Side-chain changes in a minibinder modelled against a CsbD-like protein

The surface covered by the binder lies near the N-terminus of a CsbD-like domain-containing protein from Trebouxiophyceae. It is mainly one face of a helix, lined with small and aliphatic side chains and interrupted by a few polar ones. The binder is a helical protein of 90 residues. All structures and binding outcomes described here come from prediction, and none has been measured.

Target sequence: MTGEPSKTSGNIKKATGAVKENVGSAIGNEQMQAEGGAKRAEGHGEVKTAQAKGYAEGAGDSLLGGLKNTAGKVLGNDQMRAEGKGRELKGDAKKAANE

Starting binder sequence: DHLSVANLRKNYPILASAIALLPEPDPRIDRLARRIRRMIDRLAREEAASGRPPADRKVKRVLYLLVELADMIDPQNERDARAAAAAHHQ

Computed backbone of the complex, before any changes:
């Protein structure tokens, strides 16, 4: 909510912005098209920023020669968003998701 | 070309995916999404039955509902629109 980058927030913005951009184009509303495009781009950048941040964290753990058994193994437990999204664990899974 | 059932069917799943990412279900969002889905399906059936695309006005109505749904999914968009409206009324 405070604007910190996250893949979830970024993907939501990409989706809602893309739809508004498309609708604006379809109905000839240049303001809506521009606002939607800006939101889509903002979301895309937020996803890329979160991916780069997560990759650096995961890469650091992996490059130390010892794979941390922290978050990566939990991803075999692909749980519903209600269970896991606010508690998403990190590690190998975050690296894979960011690649 | 953008005023078509195909475009509606392209955009709806994008928002459905975003809804799945929300931390908690919201009955108002779910209800609007289902309404939009039913309207798209109806237009598709009418097009198949008549062989003619729906009137532009009918497609535009659904497109505007998709925007409303998008704004409900992303409250930041709604706050930004509300702030802009408030500034205009000063």
């Amino acid at each position: 909510m405070t604007g910190e980058p996250s893949k979830t927030s970024g993907n939501i913005k990409k989706a809602t912005g893309a739809v508004k951009e498309n609708v604006g184009s379809a109905i000839g509303n240049e303001q809506m098209q521009a606002e939607g495009g800006a939101k889509r781009a903002e979301g895309h950048g937020e996803v890329k920023t979160a991916q780069a941040k997560g990759y650096a964290e995961g890469a650091g753990d992996s490059l130390l020669g010892g794979l941390k058994n922290t978050a990566g193994k939990v991803l075999g437990n692909d749980q519903m968003r209600a269970e896991g999204k606010g508690r998403e664990l990190k590690g190998d899974a975050k690296k894979a998701a960011n690649e | 070309d953008h005023l078509s059932v195909a475009n509606l069917r392209k955009n709806y799943p994008i928002l459905a995916s975003a809804i799945a990412l929300l931390p908690e279900p919201d009955p108002r969002i779910d209800r609007l999404a289902r309404r939009i889905r039913r309207m798209i399906d109806r237009l598709a059936r009418e097009e198949a039955a008549s062989g003619r695309p729906p009137a532009d006005r009918k497609v535009k109505r659904v497109l505007y509902l998709l925007v409303e749904l998008a704004d409900m999914i992303d409250p930041q968009n709604e706050r930004d629109a509300r702030a802009a409206a408030a500034a205009h009324h000063q």

In the starting model, the binder's N11, I14, L15 and L21, all in helix 1, cover the target between its N11 and N22. From helix 3, the binder's L63, Y64, V67, A70, I73 and D74 collectively meet target T16, K20, V23, I27 and M32, while binder D71 forms a salt bridge with target K20. The binder's H2 and L3 rest against target A26. Every mutation below is made in the binder and judged against the current lead, which is initially the starting design.

(1) L66P, in helix 3, is predicted to bind worse. Leucine and proline each only graze target V19, but the binder settles differently and its L15 loses contact with target T16. Proline lacks the amide hydrogen needed for a helical hydrogen bond, so the likely cost is distortion of a helix that carries much of the interface. The starting design remains the current lead.

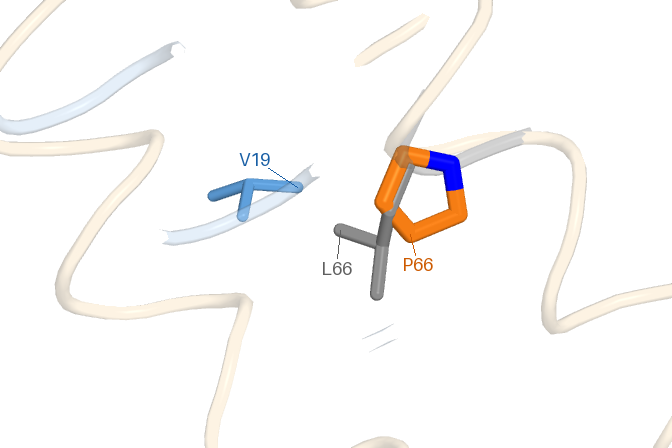
L66P beside target V19, with the old side chain in gray, the new one in orange and the target's residues in blue. In every panel, a dashed line is a polar contact in that particular model; some don't hold up in repeat predictions, and the text doesn't count them.

(2) A20G, in helix 1, leaves predicted affinity about the same. Neither residue makes a lasting contact with the target. Glycine generally favors a helix less than alanine does, but any such penalty is too small to show here, and alanine stays.

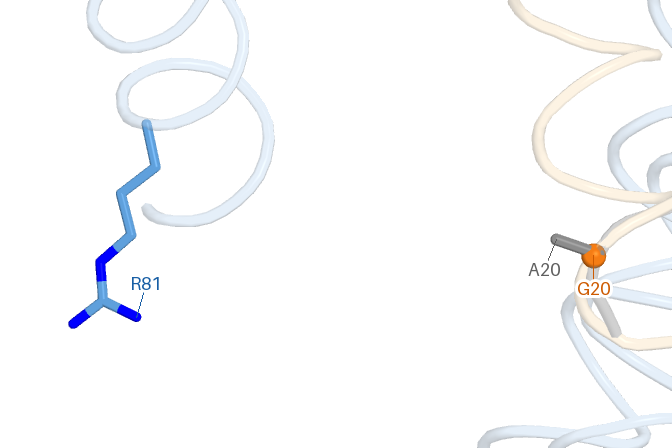
The A20G site, with target R81 drawn.

(3) H2N, in the N-terminal loop, is expected neither to help nor to hurt. Asparagine lies against target A26 just as histidine does. An alanine side chain offers only a methyl group, which apparently does not distinguish between these two polar partners. The mutation is not kept.

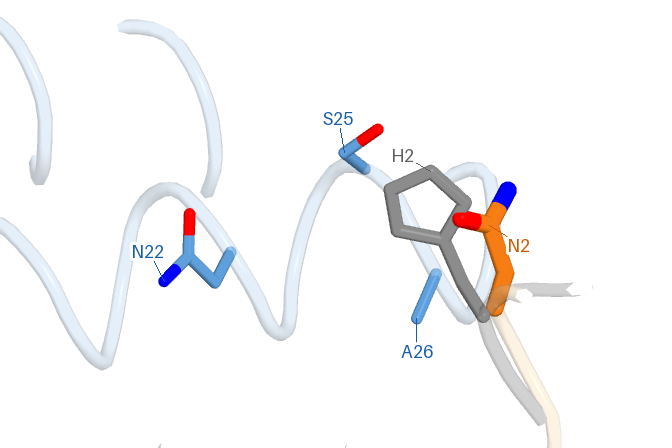
H2N with target N22, S25 and A26.

(4) With Q90N, at the binder's C-terminus, predicted affinity rises. The mutation shortens an amide side chain by one methylene, and neither form engages the target consistently, so the contacts do not explain the gain. This variant becomes the current lead, and N90 is carried forward.

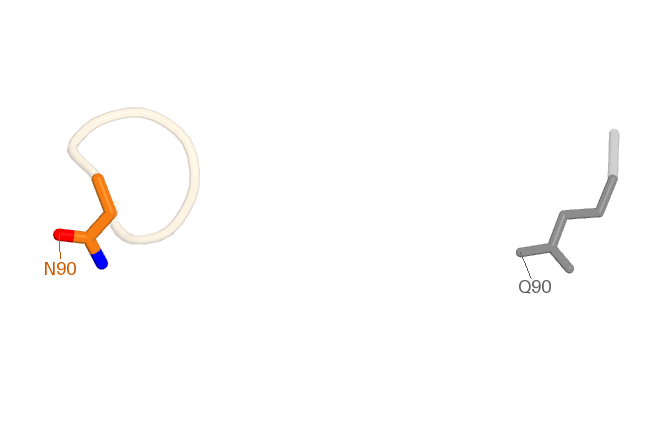
Q90N, with the old binder superposed on the new pose and no target residue near enough to draw.

(5) L66I returns to helix 3, and predicted affinity falls. Leucine brushes target V19, whereas isoleucine brushes both V19 and V23; elsewhere, binder L3 loses its contact with target A26. Isoleucine branches at the β-carbon, close to the backbone, and suits a helix less well than leucine. Taken with the proline result, this suggests that L66 matters for the shape or internal packing of the binder more than for direct contact. Leucine is retained.

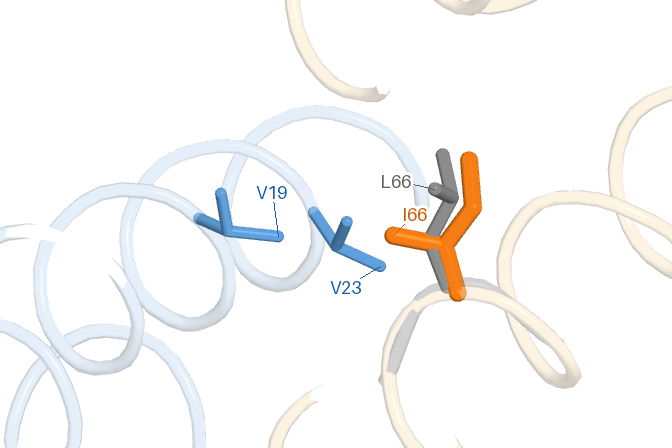
L66I next to target V19 and V23.

(6) L3I, in the N-terminal loop, makes little difference to predicted binding. Leucine sits against target A26, but isoleucine only skims it, and binder H2 loses its own contact with that alanine. Since both contacts diminish without evident cost, this edge of the interface probably contributes little. The current lead is unchanged.

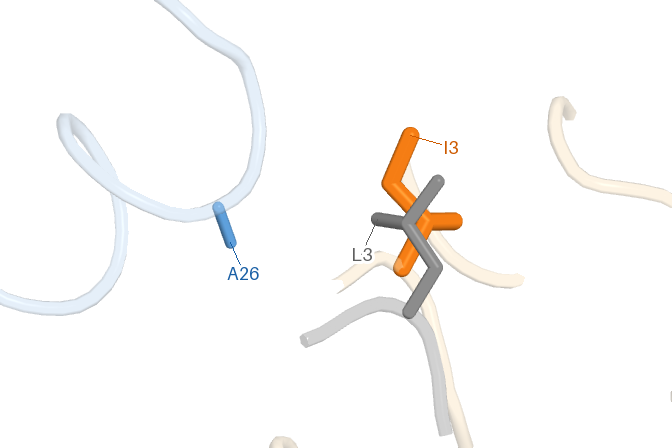
L3I alongside target A26.

(7) For P75V, in helix 3, predicted affinity increases. Proline lightly touches target S9 and I12, while valine has no persistent contact of its own. The binder, however, repositions and gains interactions elsewhere: its L22 meets target I12, its D74 forms a salt bridge with target K20, and its N77 hydrogen-bonds to the backbone of target S9. A plausible reading is that restoring a backbone amide hydrogen lets helix 3 adopt a more regular geometry and present its neighboring side chains better. The benefit may therefore owe more to removing proline than to choosing valine. This variant takes over as the current lead, carrying both V75 and N90.

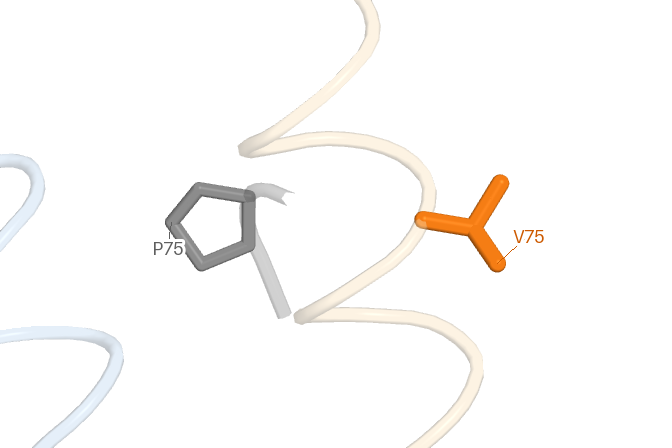
P75V, with the old binder overlaid on the new pose and no target residue within drawing range.

(8) V67A, also in helix 3, is predicted to bind about as well as the current lead. Valine spans target K20, V23 and M32, whereas alanine reaches only M32, and the salt bridge from binder D74 to target K20 disappears. At the same time, binder L63 gains contact with target I27, and binder D71 comes to lie against the K20 side chain. These gains may offset the losses, as though the neighbors close in around the smaller residue. Valine stays.

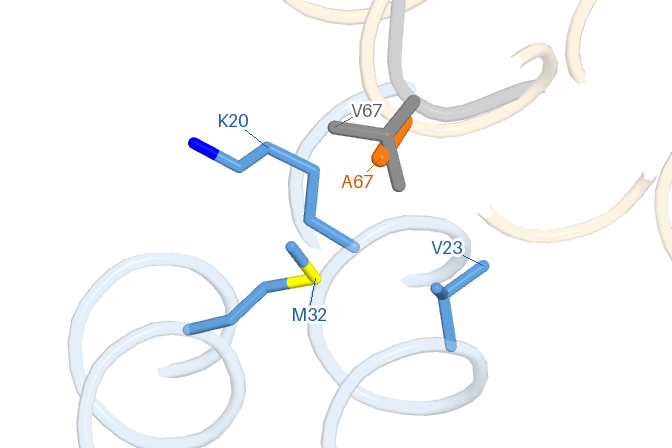
V67A among target K20, V23 and M32.

(9) With Y64R, in helix 3, predicted affinity holds level. The tyrosine rests on target I27, and the arginine finds no stable partner on the target. A charged side chain is a poor chemical match for isoleucine, yet giving up the aromatic contact has no clear cost, which suggests that it is dispensable. The mutation is not adopted.

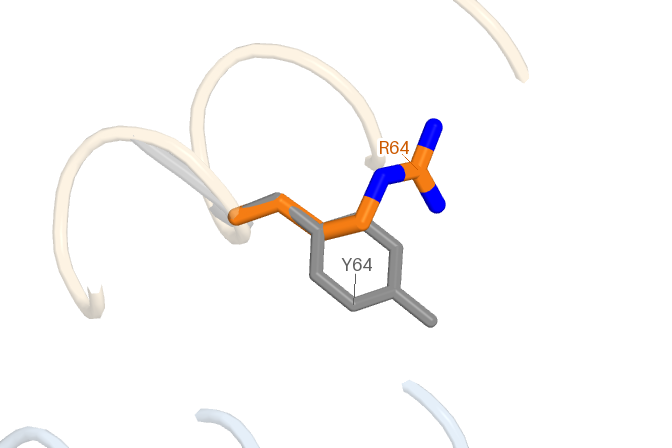
Y64R, with the old binder aligned to the new pose and no target residue close enough to show.

(10) K10R, in helix 1, has no appreciable effect on predicted affinity. Lysine makes a glancing contact with target N22 that arginine does not maintain. The positive charge is preserved and the contact is marginal to begin with, which probably accounts for the neutral result. Lysine remains.

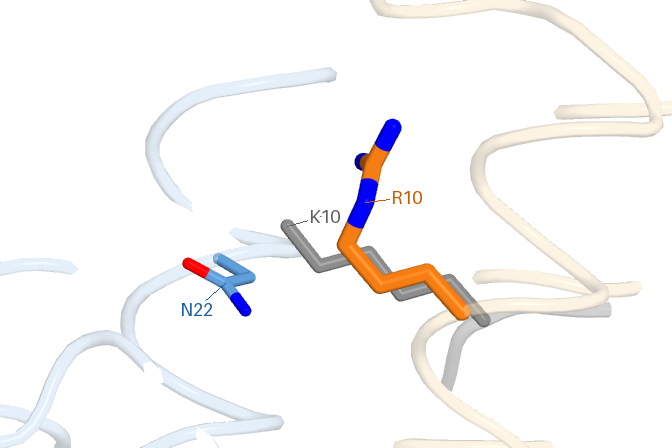
K10R near target N22.

(11) S50A, in helix 2, is expected to be neutral. Neither serine nor alanine is in regular contact with the target, so removing the hydroxyl group takes nothing directly from the interface. The current lead stands.

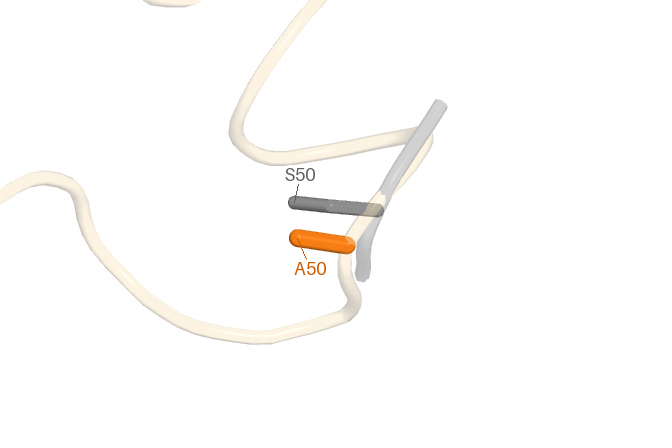
The S50A site, where no target residue is near enough to be drawn.

(12) After L15A, in helix 1, predicted affinity is essentially unchanged. Leucine covers target T16 and V19, while alanine retains only a faint touch on V19. Binder L3 also loses target A26, and binder N11 no longer nestles against target V19. Such a loss of nonpolar contact would ordinarily be expected to hurt, and the contacts offer no explanation for the tolerance. L15 is kept.

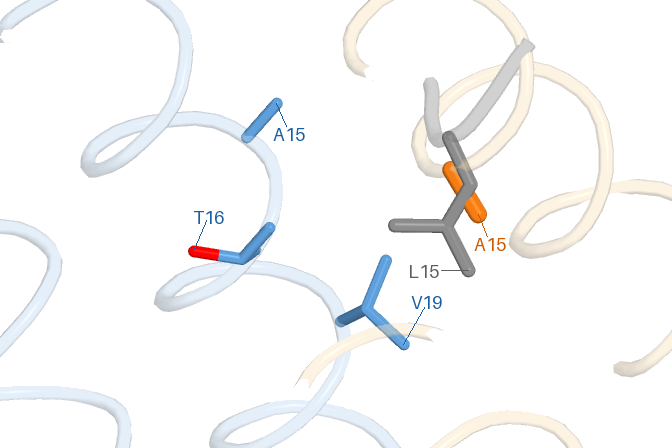
L15A facing target A15, T16 and V19.

(13) E78D, in helix 3, is predicted to bind neither better nor worse. Glutamate grazes target T2, and the shorter aspartate lies against target M1 instead. The charge is the same, and exchanging one contact for another at the target's probably mobile N-terminus seems to count for little. Glutamate is retained.

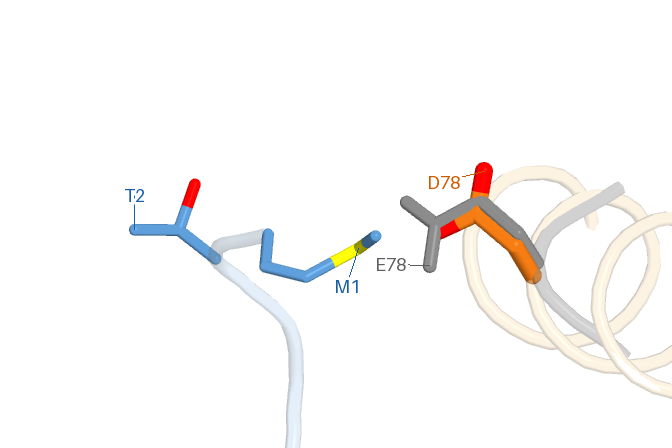
E78D with target M1 and T2.

(14) H2F, in the N-terminal loop, leaves predicted affinity much where it is. In the current lead the histidine only brushes target A26. Phenylalanine makes fuller contact with it, but binder L3 loses its own, so the two binder residues may simply trade places on one small patch. As with asparagine, there is no advantage, and histidine stays.

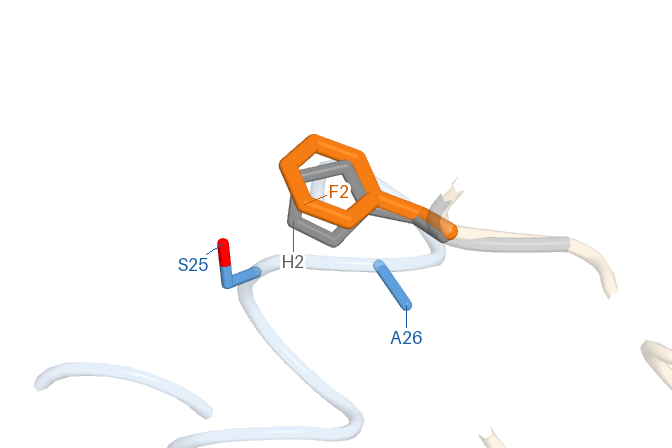
H2F by target S25 and A26, with the old binder superposed on the new pose.

(15) Under L22T, in the loop after helix 1, predicted affinity stays roughly constant. Leucine sits against target I12, which the smaller, more polar threonine scarcely reaches. This contact is one of those that appear with P75V, and its tolerated reduction suggests that it is not the sole source of that gain. Leucine is kept.

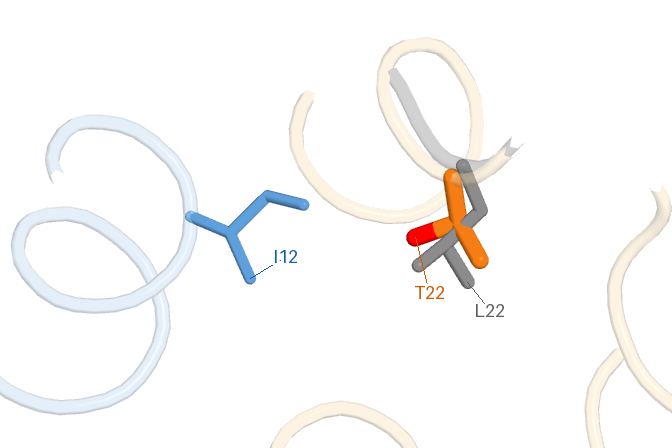
L22T beside target I12, with the old binder overlaid on the new pose.

(16) L3F, in the N-terminal loop, is expected to make no real difference. The contact moves from target A26 with leucine to target I27 with phenylalanine, so one nonpolar partner replaces another. Together with the isoleucine variant, this points to a position that accepts hydrophobic side chains of several shapes. The mutation is not taken forward.

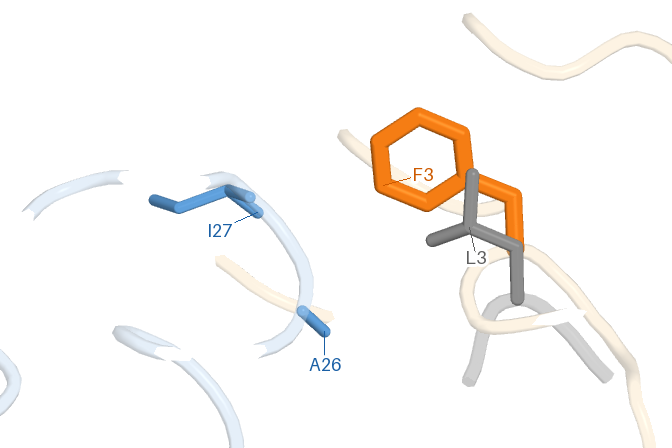
L3F with target A26 and I27.

(17) N7P, in helix 1, is predicted to bind much as the current lead does. Asparagine has a slight contact with target A26, and proline has none that persists. Position 7 lies near the start of its helix, where the missing amide hydrogen matters less, which may explain why proline is tolerated here but not at position 66. Asparagine remains.

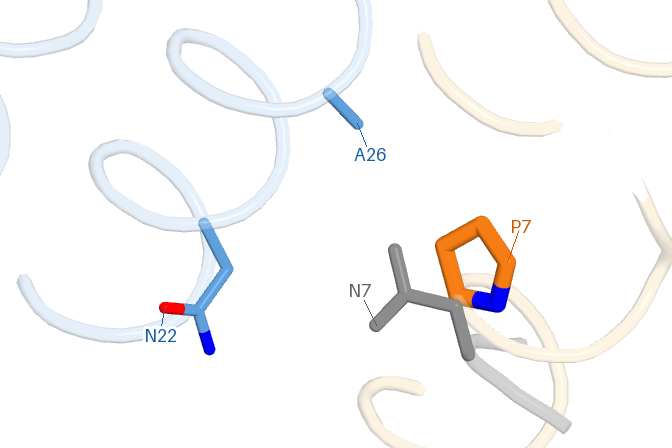
N7P near target N22 and A26.

The best design overall is that of variant 7, which differs from the start by P75V and Q90N. It is predicted to bind better than the starting design, and its interface is modelled with confidence.

Final binder sequence: DHLSVANLRKNYPILASAIALLPEPDPRIDRLARRIRRMIDRLAREEAASGRPPADRKVKRVLYLLVELADMIDVQNERDARAAAAAHHN

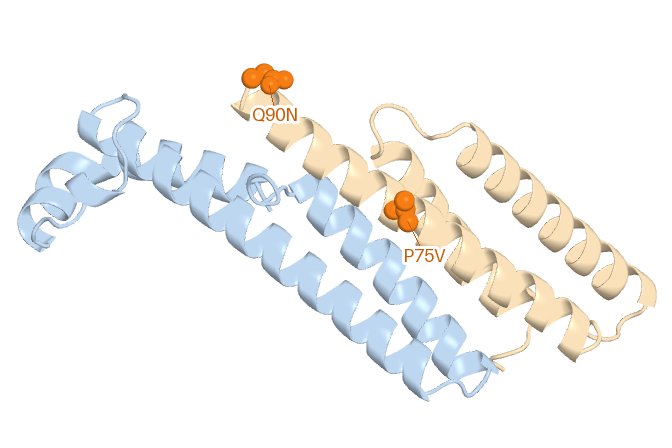
The final complex, with the target in pale blue, the binder in pale orange and the side chains that differ from the start as orange spheres.

Against this target, the predictions favor a helical binder that covers the strip formed by target I12, A15, T16, V19 and V23 with mostly nonpolar side chains. In the final model, binder I14, L15, A18, L21 and L22 cover the stretch from I12 to V19, while binder L63, V67, A70 and I73 supply aliphatic contacts from helix 3. Polar groups complement this surface: the acidic binder residues D71 and D74 pair with target K20, D74 also hydrogen-bonds to target T16, and the amides of binder N11 and N77 hydrogen-bond to target N22 and S9, respectively. These polar positions are not themselves mutated, so their roles are inferred from the model alone. Smaller side chains are tolerated individually at binder positions 15, 22 and 67, and the substitutions tried around target A26 and I27 bring no predicted gain.

The clearest preferences concern helix 3 at positions that make little direct contact. The predictions favor leucine at binder position 66, where both proline and isoleucine are to be avoided, and valine over proline at position 75. They also favor asparagine over glutamine at position 90, for no evident structural reason. What this surface appears to reward most is an undistorted helix 3 that holds its nonpolar, acidic and amide side chains in register with the target.